The target is a thioredoxin domain-containing protein from Bacteriovoracales.

Target sequence: MKKILIPLLFSLNIFAISPGDRAPNFTLTNQESQSISLEDFRGNYVILEWYNFGCPYVRKHYDSKNMQETQLEALSKENVTWLSITSSAKSKQGFIKSPKHAKERLKYERSNAQHLLNDSSGKVGKLYDARTTPQIVIINPAGTIEYIGAIDSIASADMQDIKKATNYVKSSLSSLYSGKKVKPSKTRPYGCSVKY

Starting nanobody, numbered sequentially along the chain: QVQLQESGGGLVQAGGSLRLSCAASGNTFGRIMAGWYRQAPGKERELVAGIVGTERTSYADSVKGRFTISRDNAKNTVYLQMNSLKPEDTAVYYCAVKSVSKGGKLAPKMYWGQGTQVTVSS

Predicted complex (target, then binder):
Amino acid sequence: MKKILIPLLFSLNIFAISPGDRAPNFTLTNQESQSISLEDFRGNYVILEWYNFGCPYVRKHYDSKNMQETQLEALSKENVTWLSITSSAKSKQGFIKSPKHAKERLKYERSNAQHLLNDSSGKVGKLYDARTTPQIVIINPAGTIEYIGAIDSIASADMQDIKKATNYVKSSLSSLYSGKKVKPSKTRPYGCSVKY
Amino acid sequence: QVQLQESGGGLVQAGGSLRLSCAASGNTFGRIMAGWYRQAPGKERELVAGIVGTERTSYADSVKGRFTISRDNAKNTVYLQMNSLKPEDTAVYYCAVKSVSKGGKLAPKMYWGQGTQVTVSS
């Protein structure tokens, strides 16, 4: 028993997703009924965004167009892909019931995400310890996590705070493309709890 | 493959205007985004203006209110209208298109034009 506890403590630390860790692979269905695997995007930065269309904090960023502008600026980099993930369970706020429903949501948002991925089981959300919508993960071309946390530095539902905040997606990508370390590489996410 | 042909660069006095054009040919299926980028000597290439669809645009802060990106999908052409030009706008301007193949499953690729010089004299 005592000898096993040391490996268990190591295993617990390994399951805490942190910057510098290998991003866990996953395969999810997109809005076109296609299976999309994270490993398909090696060679690109991959930005994961946890999405719930009914969440006031998600509405803050989409209704203001801040999310779409952030996505466009990220996509303007040569090798960046944006993946939105919905982890709302059936019958919960933000549940996406079908690929057609996902396609309708992308159109409604005028989203610039390449895929809206369905994680209604919550397995991928839990694998990434996704706690809020929105929550951001930035993964480098080798599959290593560079950033985990909030979209920006002001934890509010107020659109007026967007212009006062540091946008962590933009600042992280700016640092990475300049050959610099991401600072901060981890922040406390804010938003609605993921509806597992 | 995507091939991009830029035109409209040149020498202009400060306060003047230029209109850049970028005609795309080849396999432009699954186009995600088009944009104009610029690079001055000794500086990193920067996004000047980007467009998704016909109306979703973004601009660098240094050009907001002076530059306008637009797109004519029938001509497969992207434009950059540059007004109130300043000497600091002097750079090589590049058109780029970010595209995917066959239903968008593959990681997107960026395709670049050869660049066109814009020189703004004081």

Every structure and effect described here is computed, and none rests on a binding measurement.

Round 1. Binder G50, in CDR2, only grazes target L72. Can G50W be regarded as beneficial for engaging the target?

Prediction: No, it is detrimental. The tryptophan packs against target L72 and S76, but binder M33 loses its contact with S76. The large ring may crowd its neighbor.

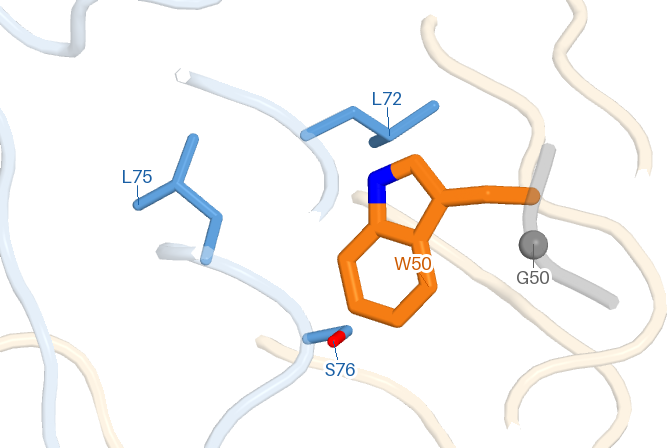
G50W with target L72, L75 and S76; close-ups show the old side chain in gray, the new in orange and the target in blue. Only one of the repeated predictions is pictured each time, with dashes for its possible hydrogen bonds; only those that persist from model to model count as bonds in the text.

Round 2. Binder V52 rests on target L72 and N112. In CDR3, G103 brushes target Q34, and the G104 backbone hydrogen-bonds to target Q114 and H115. What does V52D+G103N+G104D do to binding?

Prediction: Decline, and a steep one. The complex cannot be modelled reliably. Placing a charge against a leucine could be costly, but no substitution can be singled out.

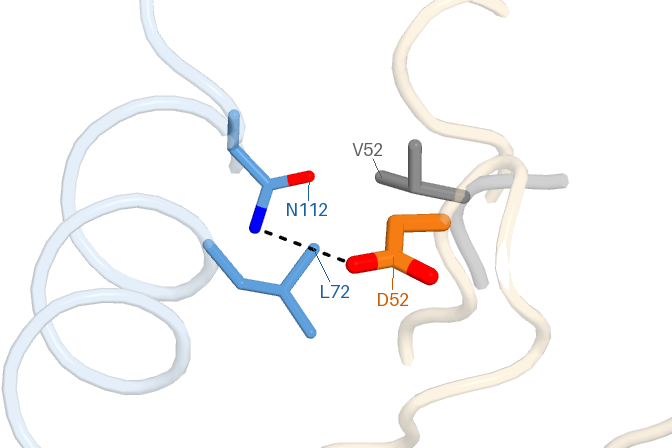
V52D with target L72 and N112.

Round 3. Binder K98, in CDR3, packs against target L75 and hydrogen-bonds to the backbone of L75, K77 and V80. Say we engineer in K98Q. Gain, loss or no real change?

Prediction: A large loss, with no dependable pose. Lysine probably caps the end of the target helix, where backbone carbonyls welcome a positive charge that glutamine lacks.

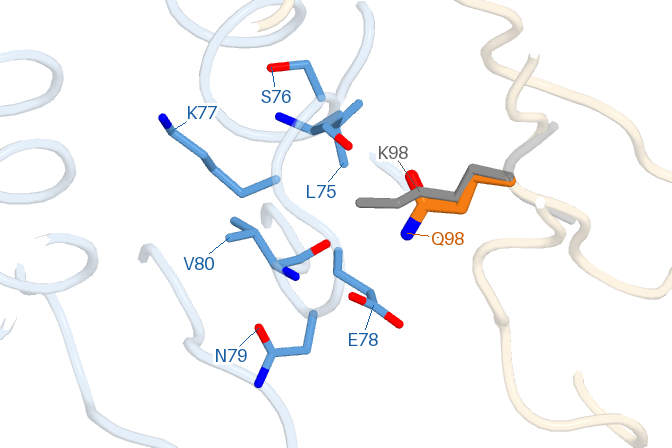
K98Q overlaid on the earlier pose, with target L75 through V80.

Round 4. Binder G104 meets target Q114 and H115 through backbone hydrogen bonds. Would G104S hurt how the binder sticks?

Prediction: No, likely no real effect. Serine makes no lasting contact, which suggests those bonds are dispensable.

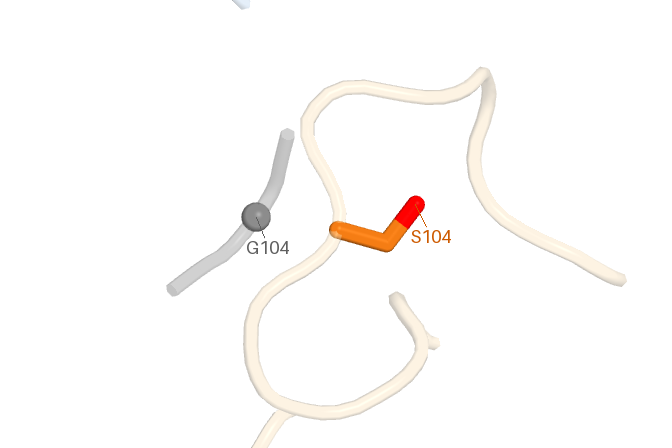
G104S, with the old binder overlaid on the new pose and no target residue near enough to draw.

Round 5. Binder M33, in CDR1, lies against target L72, L75 and S76. Is M33R likely to strengthen binding?

Prediction: No, it probably weakens it greatly. No trustworthy pose emerges. This largely nonpolar helix face seems a poor place to bury a charge.

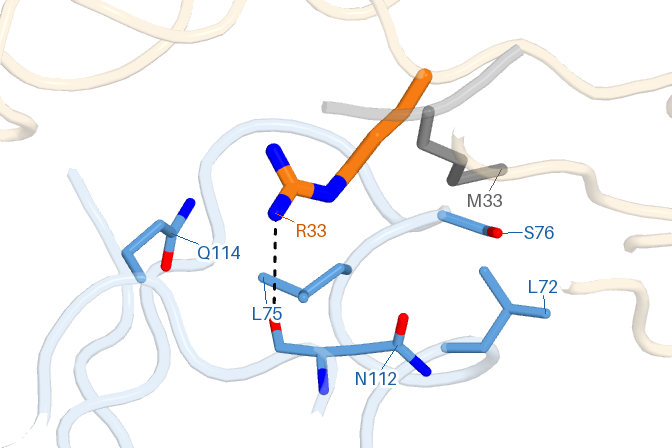
M33R with target L72, L75, S76, N112 and Q114.

Round 6. Binder K105, in CDR3, hydrogen-bonds to the backbone of target S35 and leans on I36. Is K105I beneficial?

Prediction: No, it is inconsequential. Isoleucine packs along the target strand at Q34 and I36, perhaps offsetting the lost hydrogen bond.

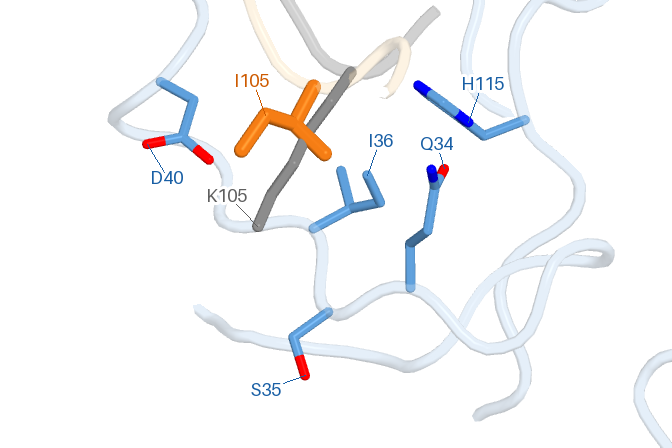
K105I with target Q34, S35, I36, D40 and H115.

Round 7. Binder V100, in CDR3, just reaches target Q114. What effect does V100S have on binding?

Prediction: None. Serine has no persistent target contact, and valine apparently offered little to lose.

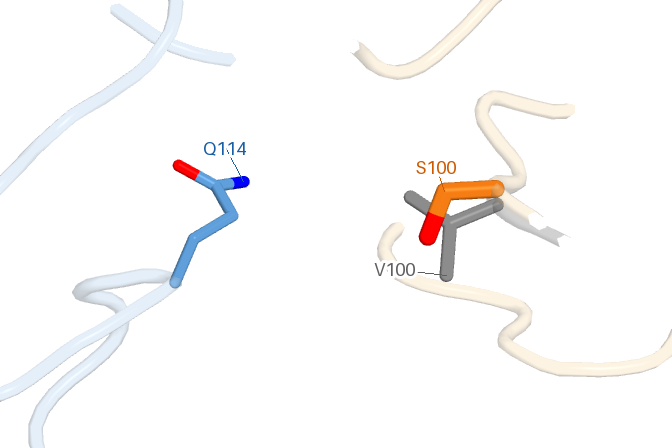
V100S with target Q114.

Round 8. Binder G50 grazes target L72, and K105 engages target S35 and I36. R56, in CDR2, hydrogen-bonds to target N112 and the backbone of R110 and S111. Suppose we introduce G50Y+R56H+K105Y. Gain, loss or no real change?

Prediction: A heavy loss, and the binder's placement becomes uncertain. Bulk at position 50 is a suspect after round 1, though any of the three could contribute.

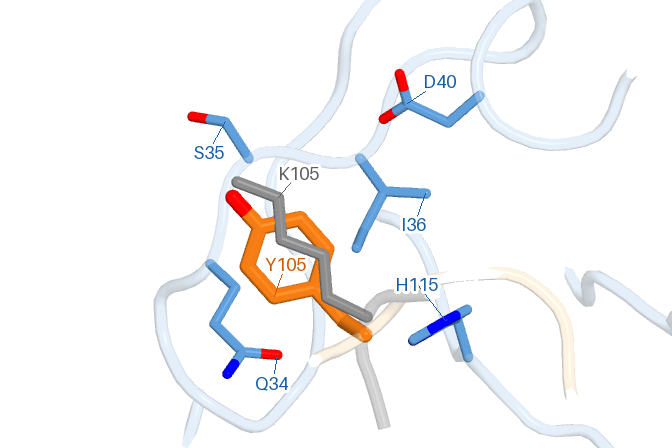
K105Y with target Q34, S35, I36, D40 and H115.

Round 9. Binder S58, in CDR2, touches target L72. Would S58L hurt binding?

Prediction: No, it should help. Leucine packs against target L72 and E73, probably covering more of the helix's nonpolar surface than serine can. This becomes the best design so far, and S58L is carried forward.

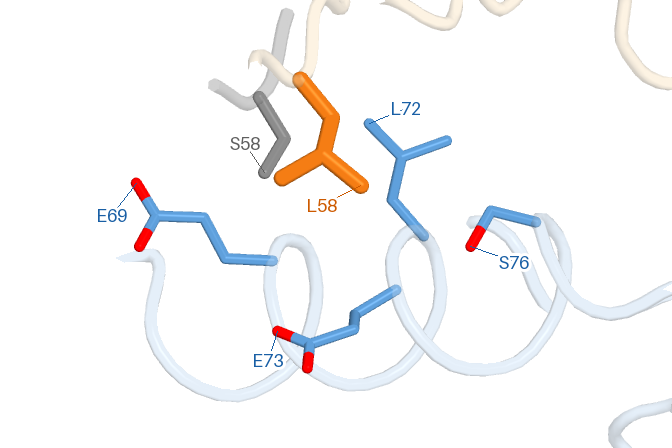
S58L with target E69, L72, E73 and S76.

Round 10. In the binder's CDR3, K102 has no regular partner, K105 engages target S35 and I36, and P108 sits on target T81. Is K102P+K105P+P108S likely to strengthen binding?

Prediction: No, it probably weakens it severely. Binder P102 packs on target Q34, S108 hydrogen-bonds to T81 and Q114, and V100 settles against Q114, while P105 merely skims D40. These contacts do not explain so large a drop. Rearranging prolines may strain the loop.

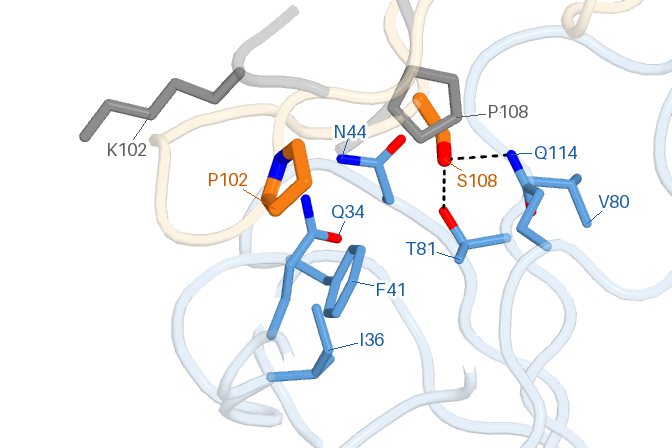
P108S and K102P with target Q34, I36, F41, T81 and Q114.

Round 11. Binder M33 covers target L72, L75 and S76, K98 bonds to the backbone at that helix's end, and the G103 backbone bonds to target Q34. Can M33F+K98L+G103S be regarded as beneficial?

Prediction: No, it is highly detrimental, leaving no credible pose. Round 3 points toward the missing lysine, but this combination cannot settle the cause.

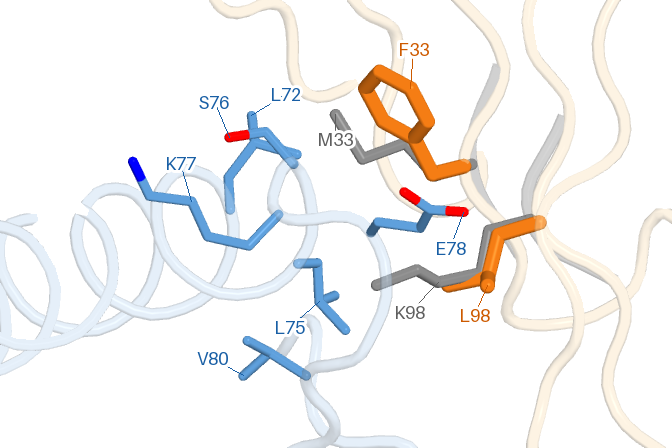
K98L and M33F overlaid on the earlier pose, with target L72, L75, S76, K77, E78 and V80.

Round 12. Binder K98 hydrogen-bonds to the backbone of target L75, K77 and V80. What does K98L alone do to binding?

Prediction: Decline, by a wide margin. Leucine still touches target L75 but cannot make those bonds, and the pose shifts. Binder M33 loses target L75 and S76, and Y37 loses its bond to S76. Binder A107 and M110 pick up target N44 and S76, respectively, but the lysine appears to have anchored the whole arrangement.

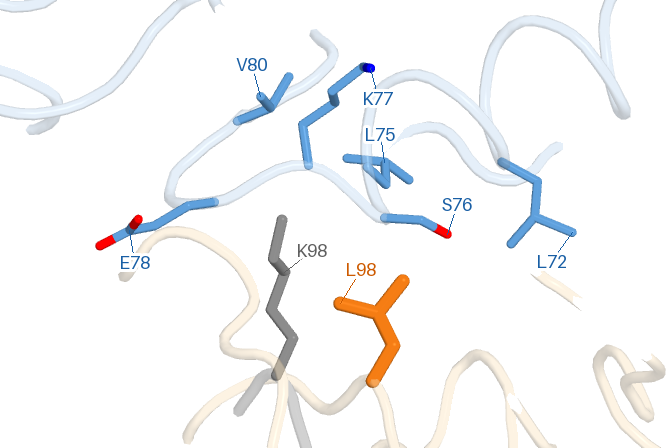
K98L with target L72, L75, S76, K77, E78 and V80.

Round 13. Binder R56 lies along target R110 and hydrogen-bonds to N112 and the backbone of R110 and S111. Say we install R56Y. Gain, loss or no real change?

Prediction: Loss. Tyrosine packs against target K65, Q68 and R110, and binder V52, E55 and P108 add packing of their own. That apparently cannot replace the hydrogen bonds to the target loop.

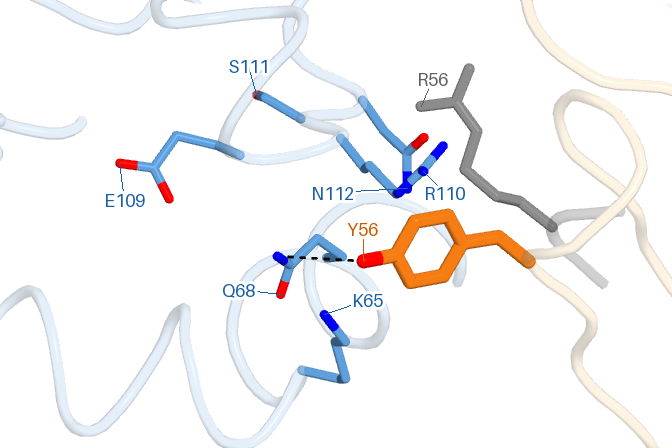
R56Y with target K65, Q68, R110, S111 and N112.

Round 14. Binder M33 packs against target L72, L75 and S76. Would M33Y hurt binding?

Prediction: No, it should help. Tyrosine keeps all three partners, and binder K98 gains contact with target E78. A broad, uncharged ring may fit this helix face more snugly. M33Y joins S58L in the best design so far.

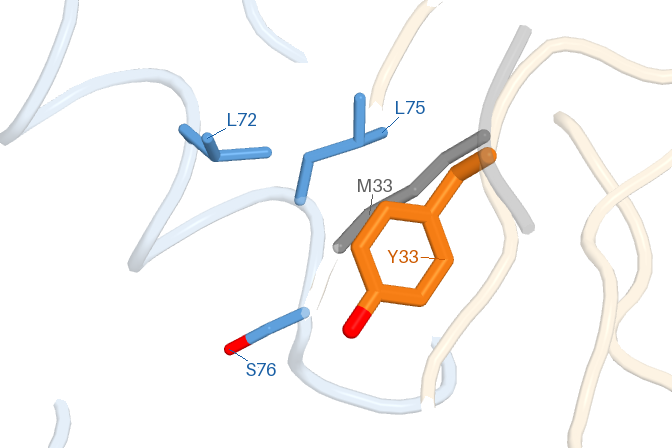
M33Y with target L72, L75 and S76.

Round 15. The backbone of binder G104 hydrogen-bonds to target Q114. Is G104R likely to strengthen binding?

Prediction: No, probably neutral. Arginine finds no stable partner. Binder K105 releases target S35 and I36, and K98 releases E78. Meanwhile, binder L106 gains target D40 and F41, and I32 gains Q114. CDR3 seems able to trade contacts at little cost.

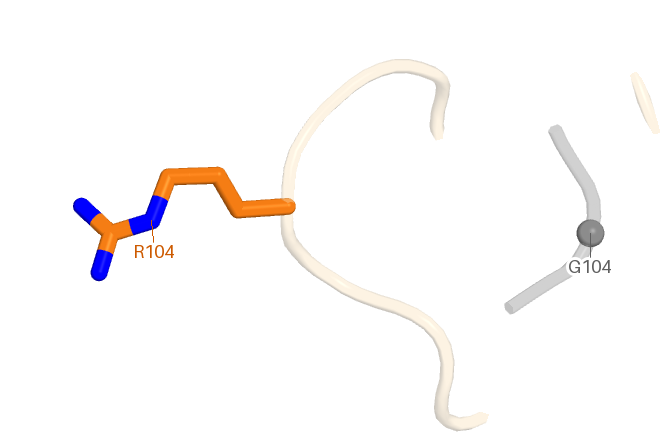
G104R, with the old binder overlaid on the new pose and no target residue within drawing range.

Round 16. Binder L58 spans target L72 and E73. Is L58F beneficial?

Prediction: No, it is detrimental. Phenylalanine keeps target L72 but loses E73, suggesting that shape matters here as well as hydrophobicity.

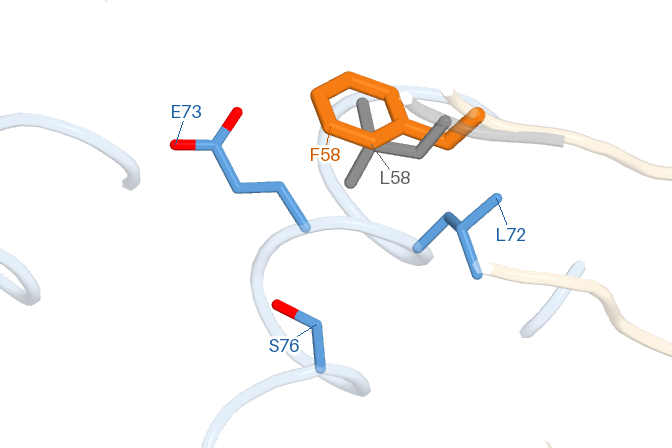
L58F with target L72, E73 and S76.

Round 17. Binder V52 now only skirts target L72, L75 and N112, while T54, also in CDR2, has no consistent contact. The backbone of L106, in CDR3, bonds to target Q114. What does V52S+T54V+L106S do to binding?

Prediction: Improvement. Binder S52 hydrogen-bonds to target N112, the V54 backbone bonds to R110, and S106 keeps the backbone bond to Q114. Binder R56 trades its bond to target N112 for one to the R110 backbone and packing on K65 and Q68. Binder K105 loses a bond to target H115. A better polar fit to the target loop is plausible, though the credit cannot be divided. All three substitutions enter the best design so far.

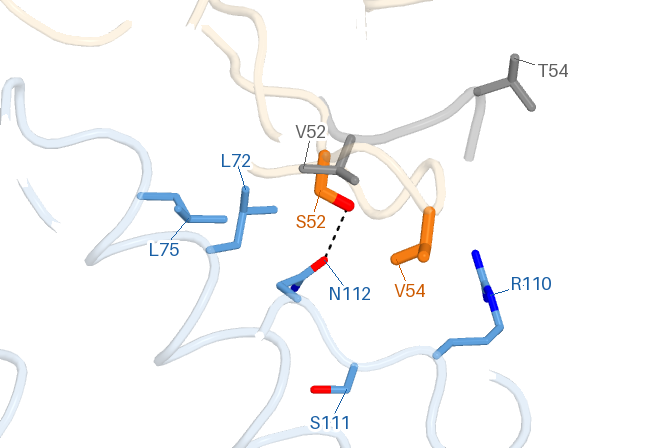
V52S and T54V with target L72, L75, R110, S111 and N112.

Round 18. Binder R56 packs on target K65, Q68 and R110 and bonds to the backbone of E109 and R110, close to the latter's like charge. Binder S106 bonds to target Q114, and P108 rests on T81. Say we engineer in R56N+S106F+P108R. Gain, loss or no real change?

Prediction: No real change. Binder N56 hydrogen-bonds to target N112 and the R110 backbone, F106 packs on D40 and F41, and R108 has no firm contact. Binder L58 gains target E69, K105 bonds to H115, and A107 loses F41. Gains and losses may cancel, and these substitutions are not kept.

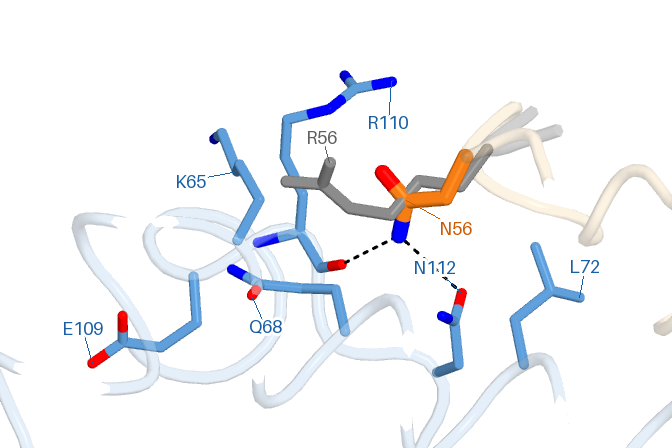
R56N with target K65, Q68, E109, R110 and N112.

The best design overall comes from round 17 and carries M33Y+V52S+T54V+S58L+L106S. Its interface is modelled with confidence, and it is predicted to bind far better than the starting nanobody.

Final sequence: QVQLQESGGGLVQAGGSLRLSCAASGNTFGRIYAGWYRQAPGKERELVAGISGVERTLYADSVKGRFTISRDNAKNTVYLQMNSLKPEDTAVYYCAVKSVSKGGKSAPKMYWGQGTQVTVSS

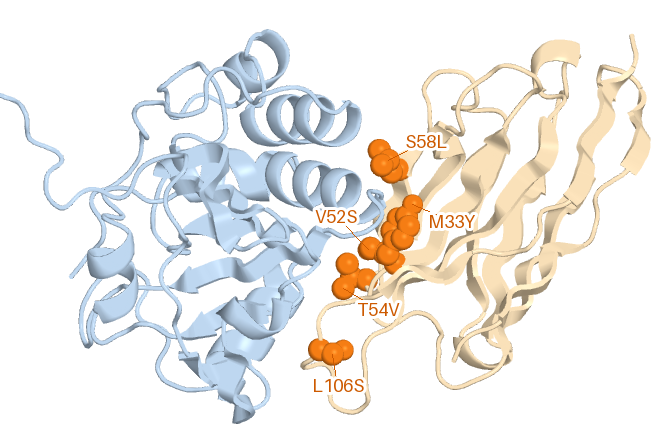
The final complex, with the target in pale blue, the binder in pale orange and the changed side chains as orange spheres.

The predictions favor a binder that covers the target helix from L72 to S76 with well-fitted, uncharged side chains: tyrosine at binder position 33 and leucine at 58, supported by framework Y37 and L47. They favor lysine at binder position 98 to bond to the backbone at the helix's end.

At the target loop from R110 to N112, they favor hydrogen bonding from binder position 56, supplied by arginine or possibly asparagine. Binder S52, V54 and S106 are supported only as a set. Binder positions 100, 104 and 105 tolerate the single substitutions tried.

In the binder, the predictions argue against replacing K98, placing arginine at 33, putting bulky rings at 50, 56 or 58, and rearranging several CDR3 prolines at once.